The target was an Imm1 family immunity protein from Archangium sp., and the sequence used may be one domain of it. The binder was a nanobody (VHH) of 118 residues, and residues in both chains are numbered sequentially along the sequences shown, not by an antibody scheme.

Target sequence: MTVVKRLIEECWEGVRNLECVRENPDPLDVAQAIRRLDQRRHTLVALEADSEAHMLVGGGNGDYVISATLDGLTFLNLVTAPVHQRDVKVVVGGQDGLYAPHLIIAQDAALKAALTFTERGQLDPRFRWESR

Starting nanobody: QVQLVESGGGLVQAGGSLRLSCVVSGSVDNIGSIGWYRQAPGKQRELVAAIFIDGLTIYVDSVKGRFTISKDNAKKTVYLQMNSLKPEDTADYFCNLQGAEPDDEEVWGQGTQVTVSS

In silico complex, binder last:
């Protein structure tokens, strides 16, 4: 039983995004979608509850950006101690973005945060979350 | 063509252990993960644990700390070590292979029954 009811991932074919949608995803579906992120064909995963809560995981290839809301009003970013010295270019939603180093999340943290949200509907308390 | 054959199920008392095996045979291209699902009578099939091709594992909360998934690439076998078994672990256990991309083929085994008595 999971809180997330819909998994949406981008599936780019050239300039067209063909959304890949899975209803009632299990934790394996979510983990696979995040692991598919490659900043090219797959650049964004959306995890949607029936409530206002959702989480977005963008990027891929070792550099991820994560945002979430539990109420549709307050939006938070997962943040970390930076490992990059300069802003990092990350493709999210098919678009280049330049992100401060503290917003660049490693894959294992992105997976843990997404799985906690999927199973419990919570922002994983082991990580830091800051309002944007 | 890929086939999955499970073994190792049986009857065990609560607190006991079992090890399930899933042997993968046939041509296997573009594997994303191999996992274990279970289905108790009258319930929907649910994920238990999975292992990715690179060795990363995931577990659902109800089995974390009690079950361990592992693989032996030489034998093309995935194992589920089940410790501290509880009556609520009673179910048919199914091996599942999922491809790396959403459109890739999904394969299921026929299942092996685990029964945990009080």
């Amino acid at each position: 039983m999971t809180v997330v009811k819909r998994l949406i991932e981008e599936c780019w074919e050239g300039v067209r995004n063909l959304e890949c949608v899975r209803e009632n995803p299990d934790p394996l579906d979510v983990a696979q979608a995040i692991r598919r992120l490659d900043q090219r064909r797959h650049t964004l995963v959306a995890l949607e509850a029936d409530s206002e809560a959702h989480m977005l995981v963008g990027g891929g290839n070792g550099d991820y950006v994560i945002s979430a809301t539990l109420d549709g009003l307050t939006f938070l970013n997962l943040v970390t101690a930076p490992v990059h010295q300069r802003d990092v270019k990350v493709v999210v939603g098919g678009q280049d973005g330049l992100y401060a180093p503290h917003l660049i999340i490693a894959q294992d943290a992105a997976l843990k945060a997404a799985l906690t949200f999927t199973e419990r509907g919570q922002l994983d308390p082991r990580f830091r979350w800051e309002s944007r | 063509q890929v086939q999955l054959v499970e073994s190792g199920g049986g009857l065990v008392q609560a607190g006991g252990s079992l090890r399930l095996s899933c042997v993968v045979s046939g041509s296997v291209d573009n594997i994303g993960s191999i996992g274990w699902y279970r289905q108790a009578p009258g319930k929907q099939r649910e994920l238990v644990a999975a292992i990715f091709i690179d060795g990363l594992t995931i577990y659902v909360d109800s089995v974390k700390g009690r079950f361990t998934i592992s693989k032996d690439n030489a034998k093309k076998t995935v194992y589920l070590q089940m410790n501290s078994l509880k009556p609520e672990d009673t179910a048919d256990y199914f091996c599942n292979l999922q491809g790396a991309e959403p459109d890739d083929e999904e394969v299921w085994g026929q299942g092996t029954q685990v029964t945990v008595s009080s």

The structures and binding effects described here are plausible, but all of them are computed predictions, not measurements.

The first round tested E101Y in CDR3, and flagging this mutation gave a binder predicted to be probably indistinguishable from the reference, which at this point was the starting design. E101 had formed a salt bridge with the target's R41 and a hydrogen bond to H42. Y101 gave up both and packed against R36 on a target helix instead, while the binder's S33 gained a hydrogen bond to Q32. The new contacts may roughly have offset the lost charge pairing. The reference stayed as it was.

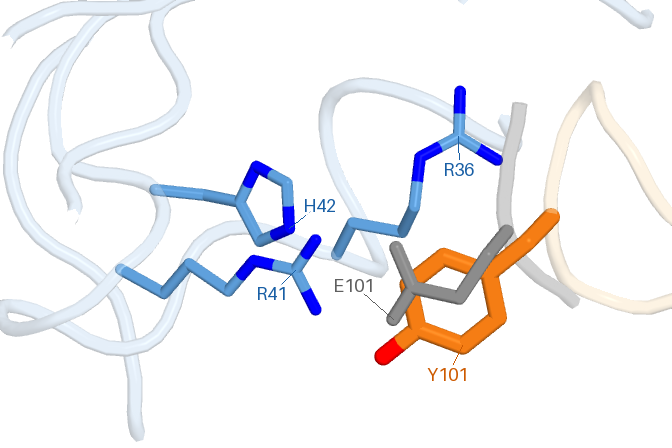
Close-up of E101Y, with the old side chain in gray, the new one in orange, and target residues R36, R41 and H42 in blue. The close-ups each come from a single predicted structure, whose polar contacts are dashed; the description keeps to bonds found in a majority of the models.

The next round took the reference and placed variant S33K in CDR1; predicted affinity decreased by a large margin. S33 had made only light contact with L28 and Q32, two neighbors on a target helix. With K33, the modelling gave no reliable placement of the binder, so there were no new contacts to read. Lysine is much larger than serine and carries a charge, and either property may have suited this spot poorly. The mutation was not kept.

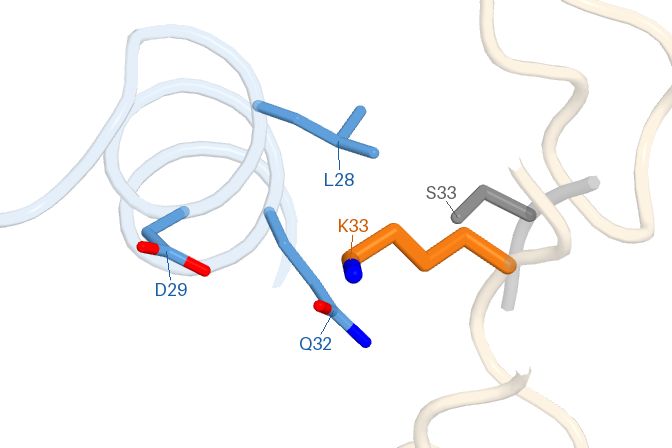
Close-up of S33K, with target residues L28, D29 and Q32.

Two mutations were then applied together to the reference: S33I in CDR1 and I58V in CDR2. The pair was predicted to disfavor binding strongly. S33 sat lightly against L28 and Q32, while I58 packed on L28 and A31. Again no trustworthy placement came out of the modelling. Isoleucine is bulkier than serine, and valine is slightly smaller than isoleucine, so either change could have mattered; this round cannot separate them. The reference was unchanged.

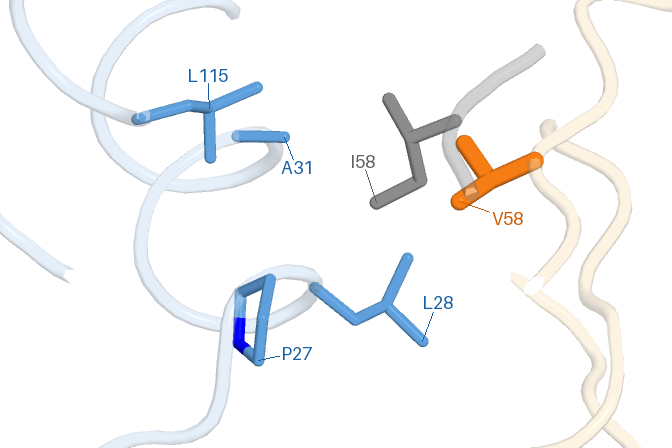
Close-up of I58V, with target residues P27, L28, A31 and L115.

The G32Y/P102A substitution, which joined a CDR1 change to a CDR3 change, was predicted to reduce affinity for the target. At the CDR1 position, a glycine that had barely met Q32 became a tyrosine packing on Q32 and R35, with a hydrogen bond to R35. S33 also gained a hydrogen bond to Q32. At the CDR3 position, P102 had packed on R36, but the smaller A102 made only slight contact with E9 and R36. I58 lost its packing on A31 as well. These losses may have outweighed the tyrosine's gains, though the two mutations were not tested apart. The reference stayed in place.

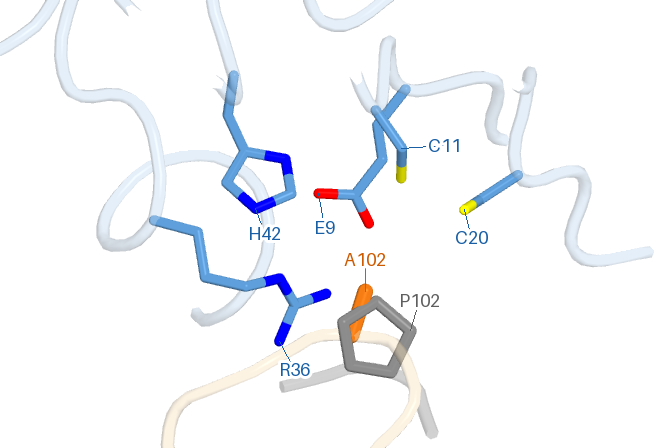
Close-up of P102A, with target residues E9, C11, C20, R36 and H42.

Flagging Y59R, at the edge of CDR2, gave a binder predicted to be probably indistinguishable from the reference. Y59 had only grazed the target's E119. An arginine might have been expected to pair with that acid, but R59 settled into no lasting contact with the target. Elsewhere, L47 lost its packing on D26 and I58 lost its packing on A31. A position with so little contact to begin with may simply have had little influence. The reference carried on unchanged.

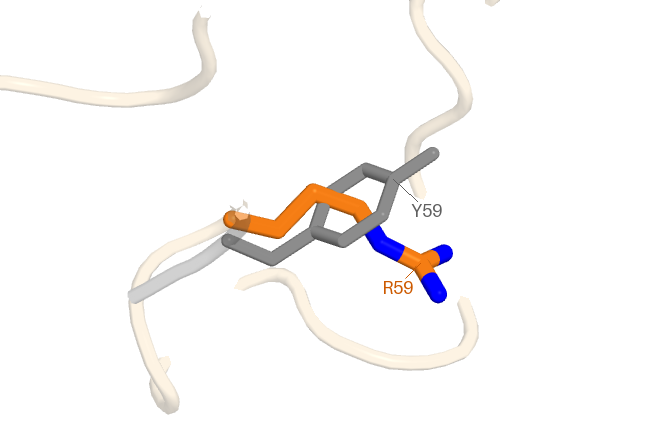
Close-up of Y59R, where no target residue is close enough to be drawn.

Variant Q98R/P102R changed two CDR3 positions of the binder at once, and predicted affinity increased relative to the reference. Q98 had packed on L28 and hydrogen-bonded to Q32. R98 kept both contacts and added salt bridges with D26 and D29. P102 had packed on R36; R102 still did, and it also packed on C20 and formed a salt bridge with E9 on a target strand. The cost was positive charge placed near the target's own R22 and R36. Around them, I58 gained packing on L115, D61 gained a backbone hydrogen bond to E119, and E101 lost its hydrogen bond to H42. The simplest inference is that positive side chains suited this cluster of target acids, but the round does not show how much each arginine contributed. Both mutations were carried forward in the new reference.

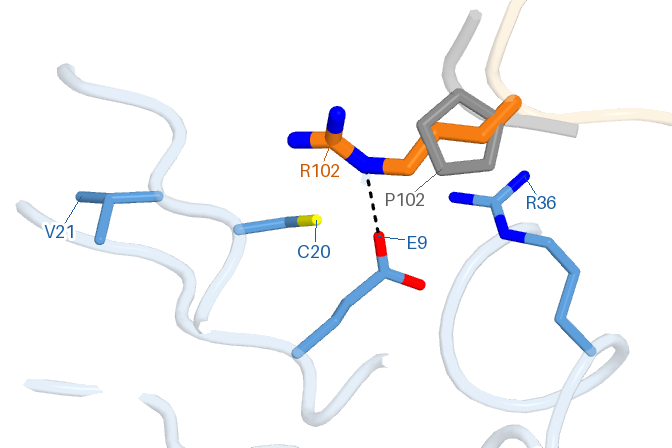
Close-up of P102R, with target residues E9, C20, V21 and R36.

Applied to this new reference, A50E in CDR2 together with A100I in CDR3 was predicted to disfavor binding strongly. A50 had packed on L28, and A100 had lightly touched R36. The variant had no dependable modelled placement, so its contacts could not be compared. Putting a larger, charged glutamate where a small alanine met the greasy L28 is one possible problem, but the isoleucine may have contributed too. Neither mutation was kept.

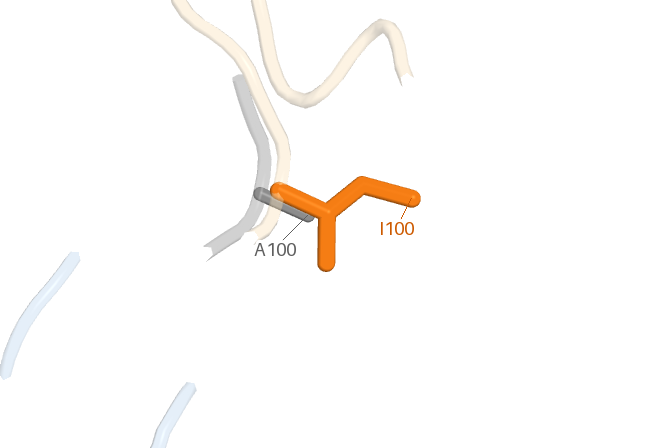
Close-up of A100I, laid onto the earlier design's pose, where no target residue is close enough to be drawn.

The A100P substitution, in CDR3, was predicted to enhance affinity for the target. A100 had made slight contact with R36; P100 made a hydrogen bond to R36 through its backbone. That was the only contact change recorded, and it seems modest beside the outcome, so the contacts do not fully explain the gain. P100 joined R98 and R102 in the reference.

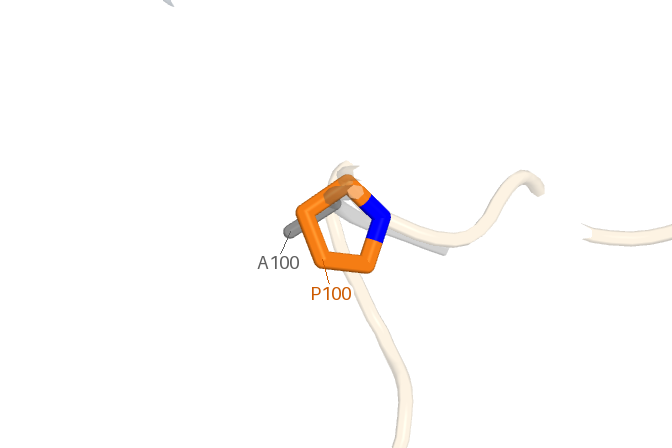
Close-up of A100P, where no target residue is close enough to be drawn.

Flagging P100W, at the same CDR3 position, gave a binder predicted to be probably looser than the reference. W100 kept the backbone hydrogen bond to R36 and added packing on R35 and R36. S33 gained a hydrogen bond to Q32, R98 packed on Q32, and E101 regained a salt bridge with R41. The one recorded loss was D61's packing on E119. On contacts alone this looked like an improvement, so they do not explain the result; tryptophan's bulk may have carried a cost that the contacts do not show. Proline stayed at position 100.

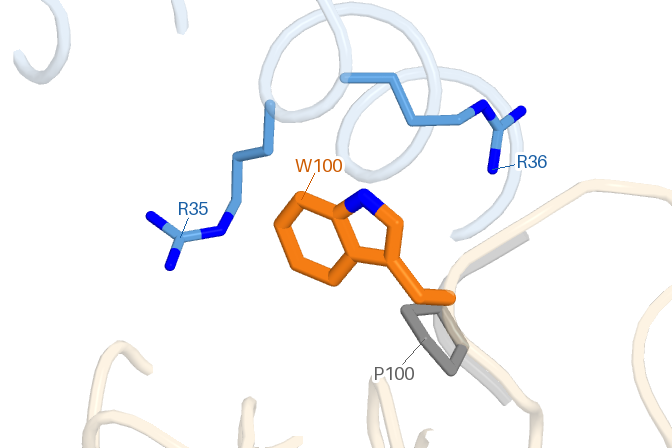
Close-up of P100W, with target residues R35 and R36.

Variant S33M/R102M altered CDR1 and CDR3 of the binder, and predicted affinity decreased relative to the reference. M33 turned the light touch of S33 into packing on L28 and Q32. R102, however, had held a salt bridge with E9, a hydrogen bond to the backbone of V21, and packing on C20 and R36. M102 kept only packing, on E9 and C20. An uncharged methionine cannot pair with E9 as arginine does, which may account for some of the loss, though M33 may also have played a part. The reference kept S33 and R102.

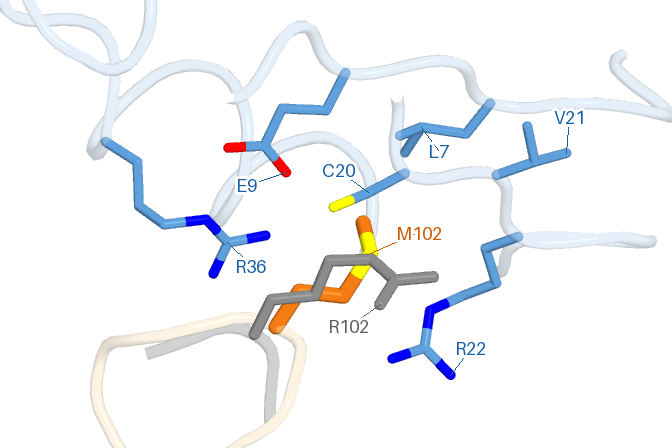
Close-up of R102M, with target residues L7, E9, C20, V21, R22 and R36.

Applied to the reference, S33Y in CDR1 was predicted to disfavor binding by a large margin. Y33 packed on L28 and Q32, where serine had only brushed them. Meanwhile Y37 lost its packing on D26, I58 lost A31, D61 lost its packing on E119, and R98 came near the like-charged R22. The larger side chain may have won its local contacts at the expense of the surrounding ones. S33 remained.

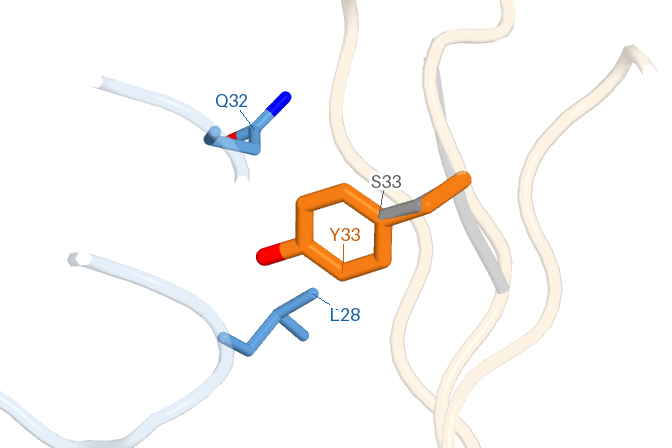
Close-up of S33Y, with target residues L28 and Q32.

The I58F substitution, in CDR2, was predicted to reduce affinity for the target sharply. I58 had packed on three greasy helix residues, L28, A31 and L115. F58 kept L115 and picked up P27, but lost L28 and A31. L56 also lost its packing on R35, and D61 lost both its backbone hydrogen bond to E119 and its packing there. Phenylalanine is greasy too, so its larger size is the likelier difficulty. I58 stayed in the reference.

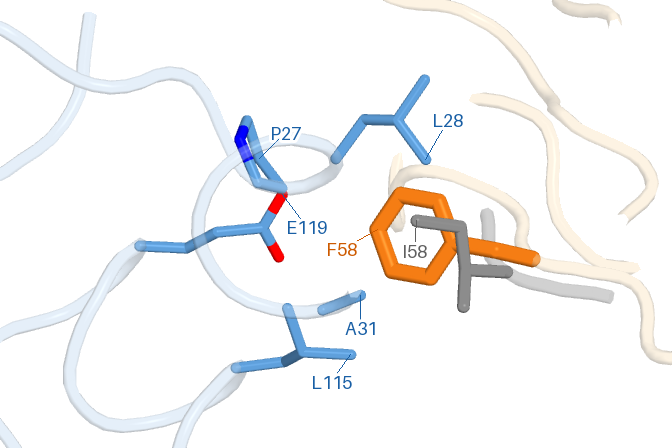
Close-up of I58F, with target residues P27, L28, A31, L115 and E119.

Flagging A50L in CDR2 with G99N in CDR3 gave a binder predicted to be probably far looser than the reference. A50 had packed on L28, and G99 had made a backbone hydrogen bond to Q32. The modelled placement was too uncertain for either new contact to be read. Both new side chains are larger than the ones they replaced, which may have been the trouble, but the round cannot say at which position. The reference was left alone.

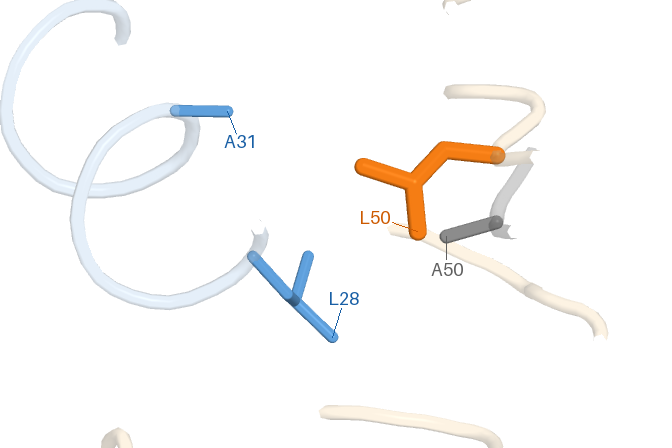
Close-up of A50L, with target residues L28 and A31.

Variant L56D changed CDR2 of the binder, and predicted affinity matched the reference. L56 had packed on R35; D56 formed a salt bridge with that same arginine, while F52 lost its packing on Q32. One kind of contact with R35 may have stood in for the other. With no predicted gain, L56 was retained.

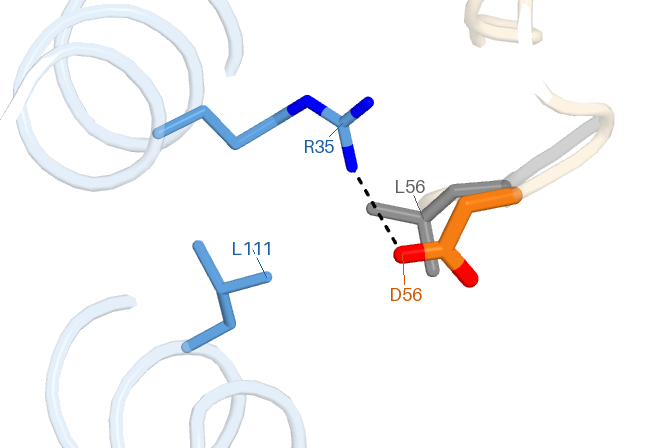
Close-up of L56D, with target residues R35 and L111.

Applied to the reference, D54A in CDR2 was predicted to disfavor binding. D54 had held a salt bridge with R35, whereas A54 barely reached that residue. Losing an acid that paired with a positive target side chain is a reasonable explanation. D54 was kept.

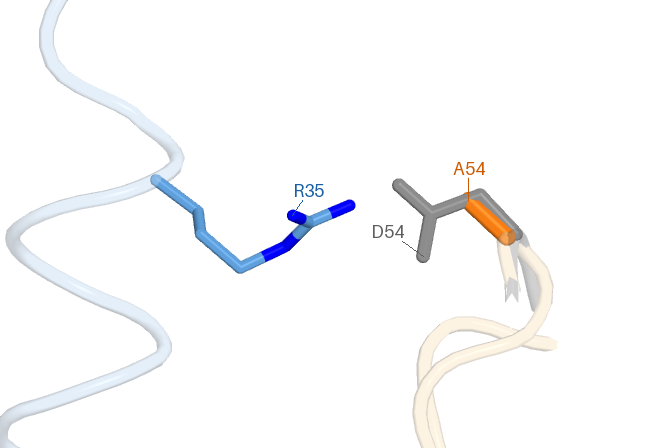
Close-up of D54A, with target residue R35.

The best design overall was therefore the starting nanobody with Q98R, P102R and A100P, predicted to bind far better than the start.

Final nanobody: QVQLVESGGGLVQAGGSLRLSCVVSGSVDNIGSIGWYRQAPGKQRELVAAIFIDGLTIYVDSVKGRFTISKDNAKKTVYLQMNSLKPEDTADYFCNLRGPERDDEEVWGQGTQVTVSS

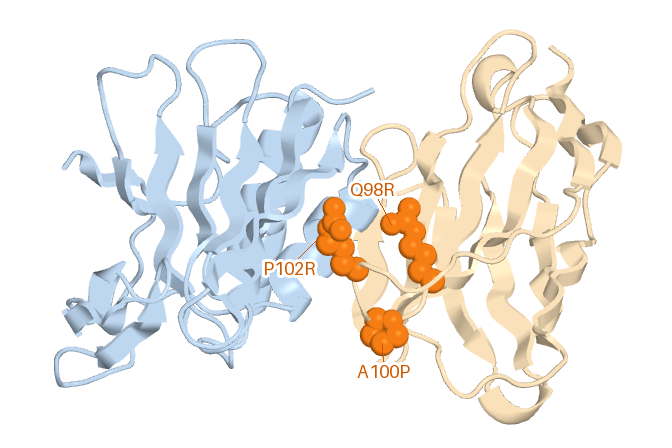
The whole final complex, with the target in pale blue, the binder in pale orange, and the side chains that differ from the start as orange spheres.

Taken together, the predictions favor a binder that matches two features of this target: a helix face with greasy and positive residues, and a nearby group of acids. In CDR3, they favor arginine at 98, facing D26 and D29, and at 102, facing E9, although the two arrived together and the later loss of R102 was tested only alongside S33M. Proline is favored at 100 over alanine and tryptophan, for reasons the contacts leave open.

In CDR2, an acid at 54 is favored to pair with R35, while 56 appears to accept either leucine or aspartate. Isoleucine at 58 suits the pocket of L28, A31 and L115, and phenylalanine there is best avoided; valine was tried only alongside S33I, so it remains unresolved. Small residues look safest at 50, against L28, and at 99, where the backbone meets Q32, but the replacements there were tested only in pairs.

At 33, serine is favored: lysine and tyrosine each did far worse alone, and isoleucine and methionine did no better in company. Extra contact at that position was no guarantee of predicted affinity. Positions 59 and 101 appeared tolerant of the single changes tried, both made before the arginines were in place. Y37, L47, F52 and D61 also contact the target in the final model, but they were never varied, so their importance is still an inference.